Minibinder mutations at a Bacteroidota competence protein

A phenylalanine on a glycine-rich loop marks this site on a competence protein from Bacteroidota, and both helices of a 66-residue minibinder meet it. All structures and outcomes here come from computation, and none has been measured at the bench.

Target sequence: MLYAIINSEKMGALPNTKGKCPLCQKEVFSKCGEIKLWHWAHKKGENCDNWYEPETEWHKNWKYIFGKEYSEITITKDGIKHRADIQTKDNVIIELQNSPLQKPIIRRRENFYGEKMIWIINGMGFKDNFRIHPEPFPGENYSPTEYGFVDKTTGEVIDQKSLPKKDDRFFWEYPRSSWNDVQRNVFIDFGDGNLFWVKDGMGTGFGKGRQIKKEDFIKKYGGDLDVFSAFVKEQKEKDKQQK

Starting binder: MSERKRLKEEMREAIALAYDAAYKSDDEEEKRLLYQLLYELASLFDELFGSDDDKNGSSRNYDAFE

In silico complex, binder last:
């Protein structure tokens, strides 16, 4: 977890420090290495929340965008407590999922958090198998040719850019099928400036969705655009050094 | 109901398989025919199931973006 309680204050991990878990009140220990993200950990063999996955740079970046006030929020329902990754000012739960997740667990988390919930999934692990065709999809009223698309109604050859705008199509080889009954909005993060908002066919080999700018998403949900811009700038510097 | 849901799932799988075959083909004529098959199946899928988006659970009516 990214934050713990020190002297009644929510704090990121600091070297050689102890804190208190906001959820279970047990003592947690800082992990402040040179390679892994700085975080808090429970004592070996203790488990606070069975919905926990290990913190990654991807999780940290999203949580920093929303800040410590809106990240790692304890939600209590009928005496049961879970740590939401993000809860916005308008009480929207945003769950960040990096690793594969089993269908019954997806359903339990959705039932616990209720209707004001969305998923962000890290798509970097399946990016090469997830192919997006920009809108319009040239199969609805058009057929492809070597010179463009043919309007099935008129027979006219047209450029793809002249077609009416619709949702993008996606084709997903080896899809994470556990998501095929998901009941909340899903956004897939492929590590670029966009999120892919899945509108139909999540967890299947064929569906549709829409590219959303991350800036627009962050603005809508009350994240910090300056923090996001700093991460974009940092990533550009890393890419230049590797070329 | 159950049969309609099954048909939707099977058509979705067939469309995905046609895309994969077209994408991987080295034969331009085979690729063209498979893309044509794919596009006709996707068009029929939308005609058969396009209104089903309004029948997804009430949580999908939550305005996530727009």

That phenylalanine is target F206. The binder's helices also cover target F137 and F171, while its C-terminal tail reaches a patch around target W197. Each variant is made from, and compared with, the best design so far, called the template.

The first variant is R12S+F65K. Binder R12, in helix 1, pairs with target D200, lies against T204 and F206, and hydrogen-bonds to the F206 backbone. In the tail, F65 nestles among target W197, I212, D216, F217 and K220. Affinity is expected to stay about level, so the template stands. S12 bonds to the target G205 backbone, K65 finds no lasting partner, and the binder shifts, forming new polar contacts that may offset the losses.

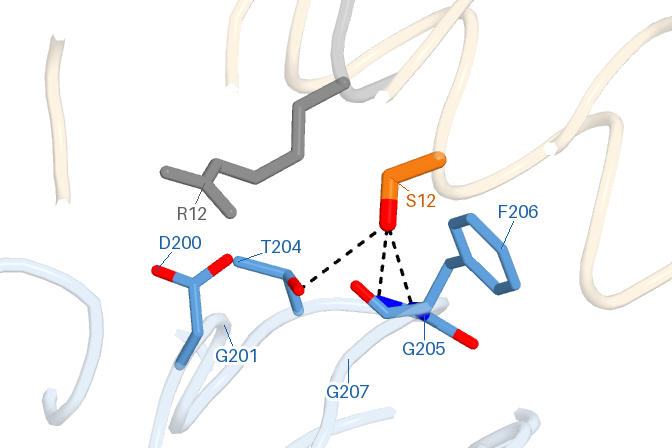
R12S near target D200, G205 and F206, with the old side chain gray, the new one orange and target residues blue. Here and below, any dashes link polar atoms that lie close in one sampled model; the text counts only contacts that most of the models share.

R12L+S43Y replaces the same arginine and a helix 2 serine that grazes target G139, E140 and K152. The pair is expected to reduce affinity sharply. No reliable binding pose emerges, and neither mutation can be blamed alone.

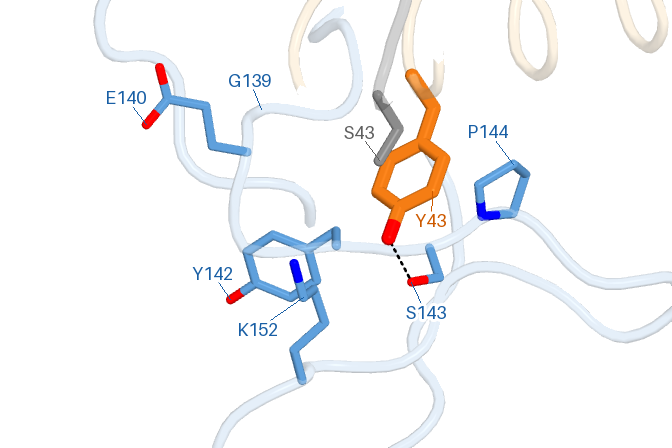
S43Y beside target G139, E140 and K152.

Y62L alters a tail residue that touches target V92 and bonds through its backbone to N185. Predicted affinity hardly moves. The leucine holds no steady contact, suggesting that the tyrosine contributes little.

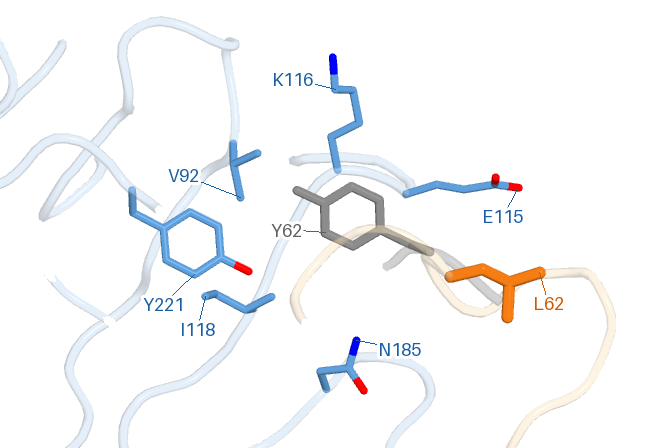
Y62L with target V92, I118 and N185.

R12H changes only the arginine paired with target D200. It is expected to reduce affinity. Histidine keeps the contacts with target T204 and F206, but the salt bridge goes and binder F45 leaves F206, losses that apparently go uncompensated here.

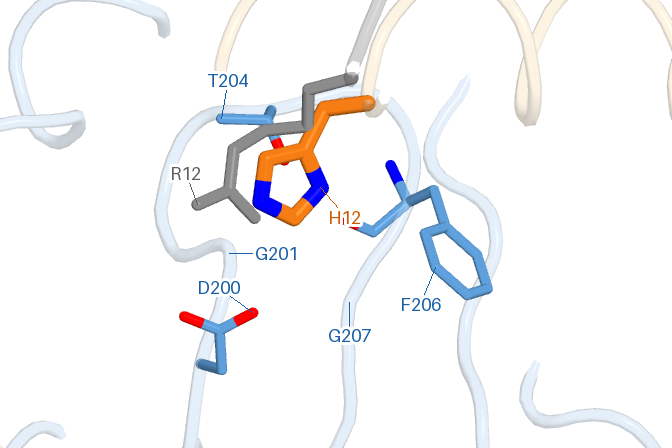
R12H facing target D200, T204 and F206.

L38M replaces a helix 2 leucine resting on target F171. This mutation is expected to enhance affinity and joins the template. Methionine reaches both target F137 and F171, probably because its longer, flexible chain can fit against both rings. Binder Y39 also gains a hydrogen bond to target H133.

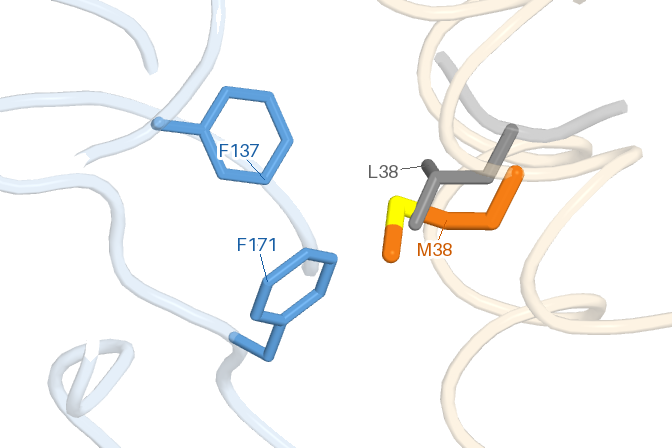
L38M with target F137 and F171.

D46P+E47I removes two helix 2 acids, which pair with target R169 and K152 respectively. A large reduction in affinity is expected. Both salt bridges vanish, P46 retains contact with target E140, and binder F45 loses target F206. Proline may also distort the helix, though the mutations' separate effects are unknown.

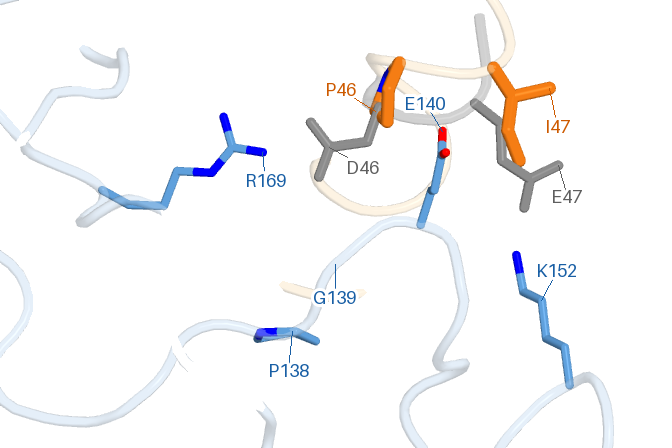
D46P+E47I near target E140, K152 and R169.

R12F+Y23F changes the partner of target D200 along with a helix 1 tyrosine lying against target R131. The variant is expected to reduce affinity greatly. It cannot be placed on the target with confidence, leaving no contacts to interpret.

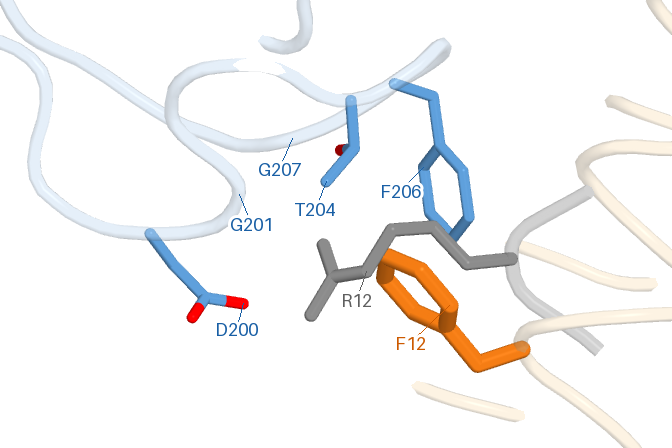
R12F beside target D200, T204 and F206.

R12F+A16Y combines that arginine replacement with a mutation of the helix 1 alanine touching target G205. Expected affinity again falls steeply, with no dependable pose. Phenylalanine cannot form a salt bridge, and tyrosine may crowd the target loop; either could contribute.

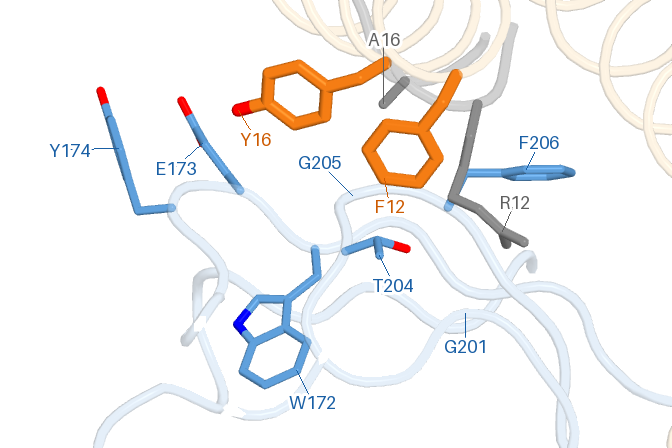
R12F+A16Y laid onto the template's pose, near target E173, G205 and F206.

A16V alone adds a branched side chain where alanine meets target G205. This is expected to reduce affinity substantially. Valine touches target G205 and F206, but binder K24 loses its salt bridge to target E173. The extra bulk plausibly nudges helix 1 out of a close fit.

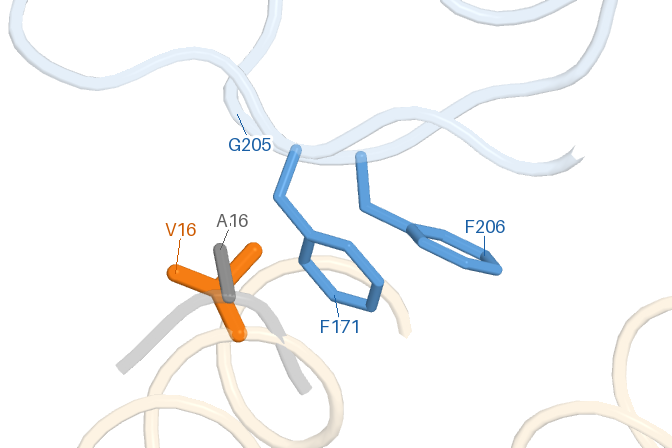
A16V against target F171, G205 and F206.

I15K puts a charge in place of the helix 1 isoleucine leaning on target F206. Affinity is expected to drop markedly. Lysine still reaches that ring, but binder F45 no longer does, and a charged group is probably costly in such nonpolar surroundings.

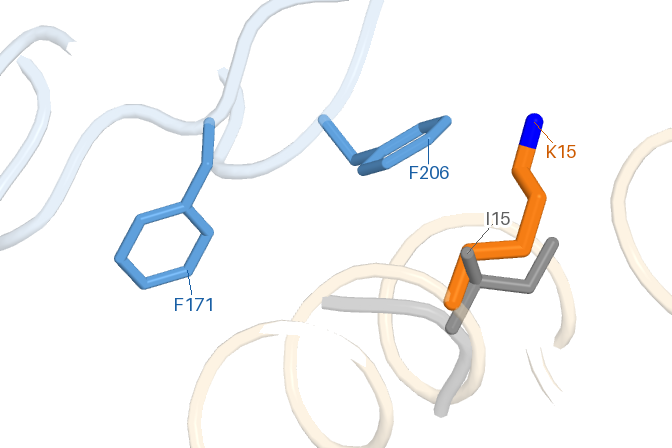
I15K with target F171 and F206.

I15M+A64V changes that isoleucine and a tail alanine that contacts target F187 and W197. Together they are expected to reduce affinity strongly. M15 stays on target F206 and V64 adds target N185, yet binder F45 again leaves F206. Disturbed packing there is a possible cause, but neither mutation is isolated.

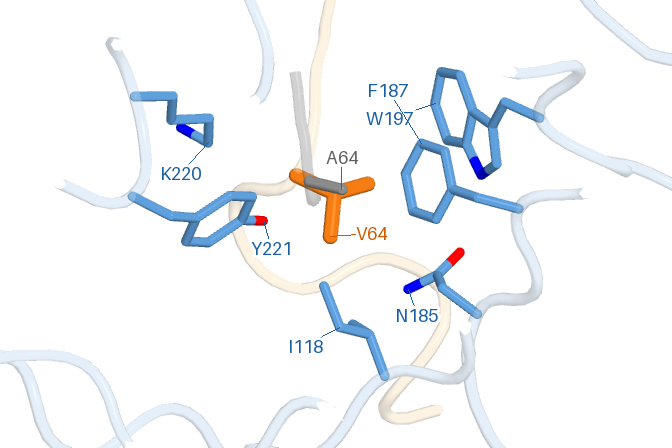
A64V among target N185, F187 and W197.

Y19F removes the hydroxyl from a helix 1 ring lying on target R131 and F171. Expected affinity is essentially unchanged, and tyrosine stays. Phenylalanine keeps both contacts, so the ring appears to do the work.

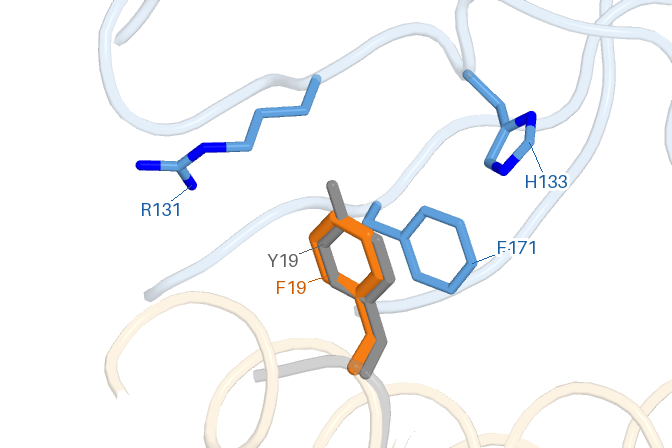
Y19F near target R131, H133 and F171.

K8R alters a helix 1 lysine with no persistent target partner. The change is expected to reduce affinity. R8 gains a salt bridge to target D200, while binder Y39 loses target H133 and F149 and binder Y19 bonds to H133. These exchanges do not clearly explain the decline.

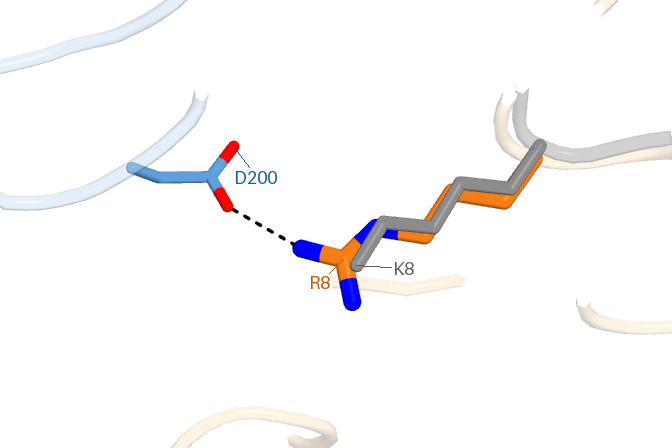
K8R with target D200.

D20F+A42I replaces a helix 1 aspartate close to the like-charged target E173 and a helix 2 alanine touching target F137. The pair is expected to enhance affinity, and both mutations enter the template. F20 lies against target R131, F171, W172 and E173, while I42 spans target F137, F171 and F206. Relief of repulsion and fuller hydrophobic packing are likely reasons, although the credit cannot be divided. Binder Y39 loses target H133 here too, so that contact seems dispensable.

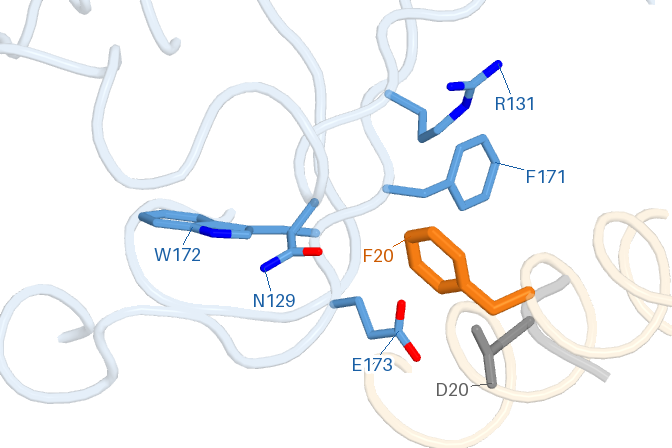
D20F among target R131, F171, W172 and E173.

A64N introduces a polar side chain where the tail alanine meets target N185, F187 and W197 and bonds through its backbone to Y221. Little change in affinity is expected, and the template is kept. Asparagine only brushes target W197 and K220, another sign that these tail contacts matter little.

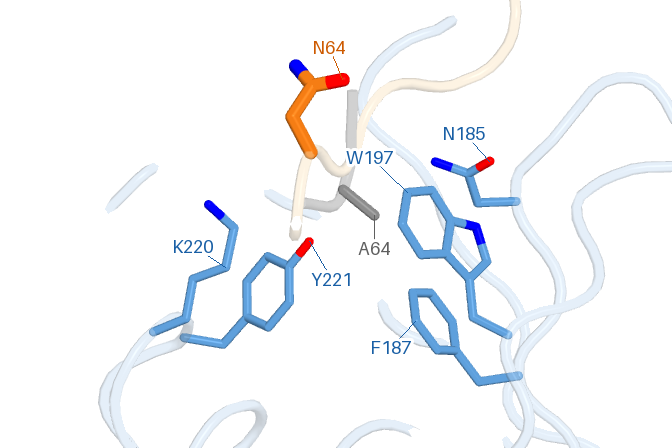
A64N near target F187, W197 and K220.

Q36L+S59N changes a helix 2 glutamine without a stable target contact and a serine that skims target Q183. Predicted affinity is about the same, so neither is retained. L36 picks up target P144 and T145, contacts that may be too peripheral to help.

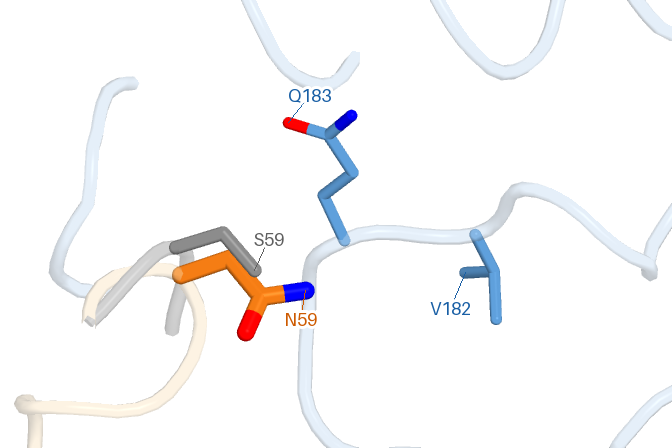
S59N beside target V182 and Q183.

S59N alone replaces that serine at the edge of target Q183. It is expected to leave affinity much as it was and is not carried forward. Asparagine makes no consistent contact, which suggests a minor role for this position.

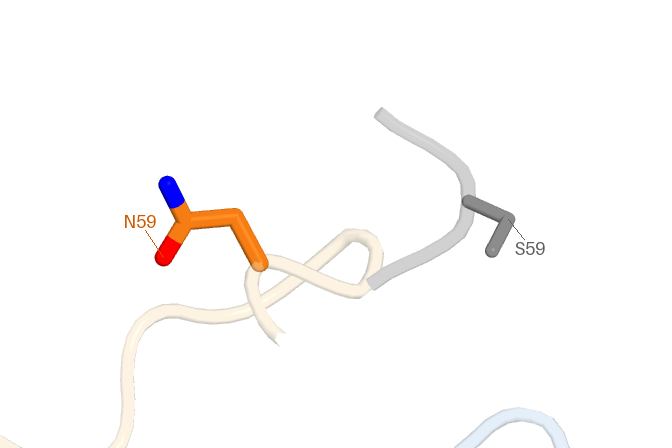
S59N with the old binder laid onto the new pose and no target residue close enough to draw.

The best design is D20F+L38M+A42I, which has a confidently modelled interface and is expected to enhance affinity greatly over the start.

Final binder: MSERKRLKEEMREAIALAYFAAYKSDDEEEKRLLYQLMYELISLFDELFGSDDDKNGSSRNYDAFE

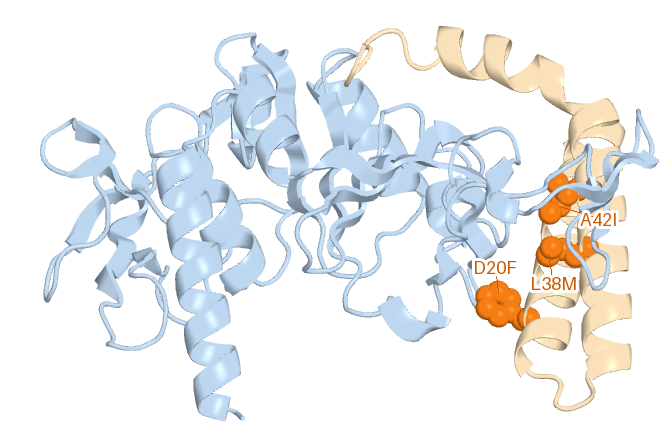
The whole final complex, with the target pale blue, the binder pale orange and the mutated side chains as orange spheres.

The predictions favor a binder that covers target F137, F171 and F206 with well-fitted hydrophobic side chains: methionine at 38, isoleucine at 15, and phenylalanine at 20 together with isoleucine at 42. Binder F45 is best kept against target F206, since every variant losing that contact has lower expected affinity. Position 16 suits a small alanine, and 19 accepts tyrosine or phenylalanine.

Around this core, the predictions favor keeping binder R12 paired with target D200 and, less certainly, binder D46 with target R169. The only tolerated replacement at 12 is serine, alongside F65K and in a shifted pose. They argue against bulk at 16, lysine at 15, and the combinations placing leucine or phenylalanine at 12 or proline at 46. Single mutations at 59, 62 and 64 make little predicted difference, so the helical face over the target's phenylalanines appears to carry the interface.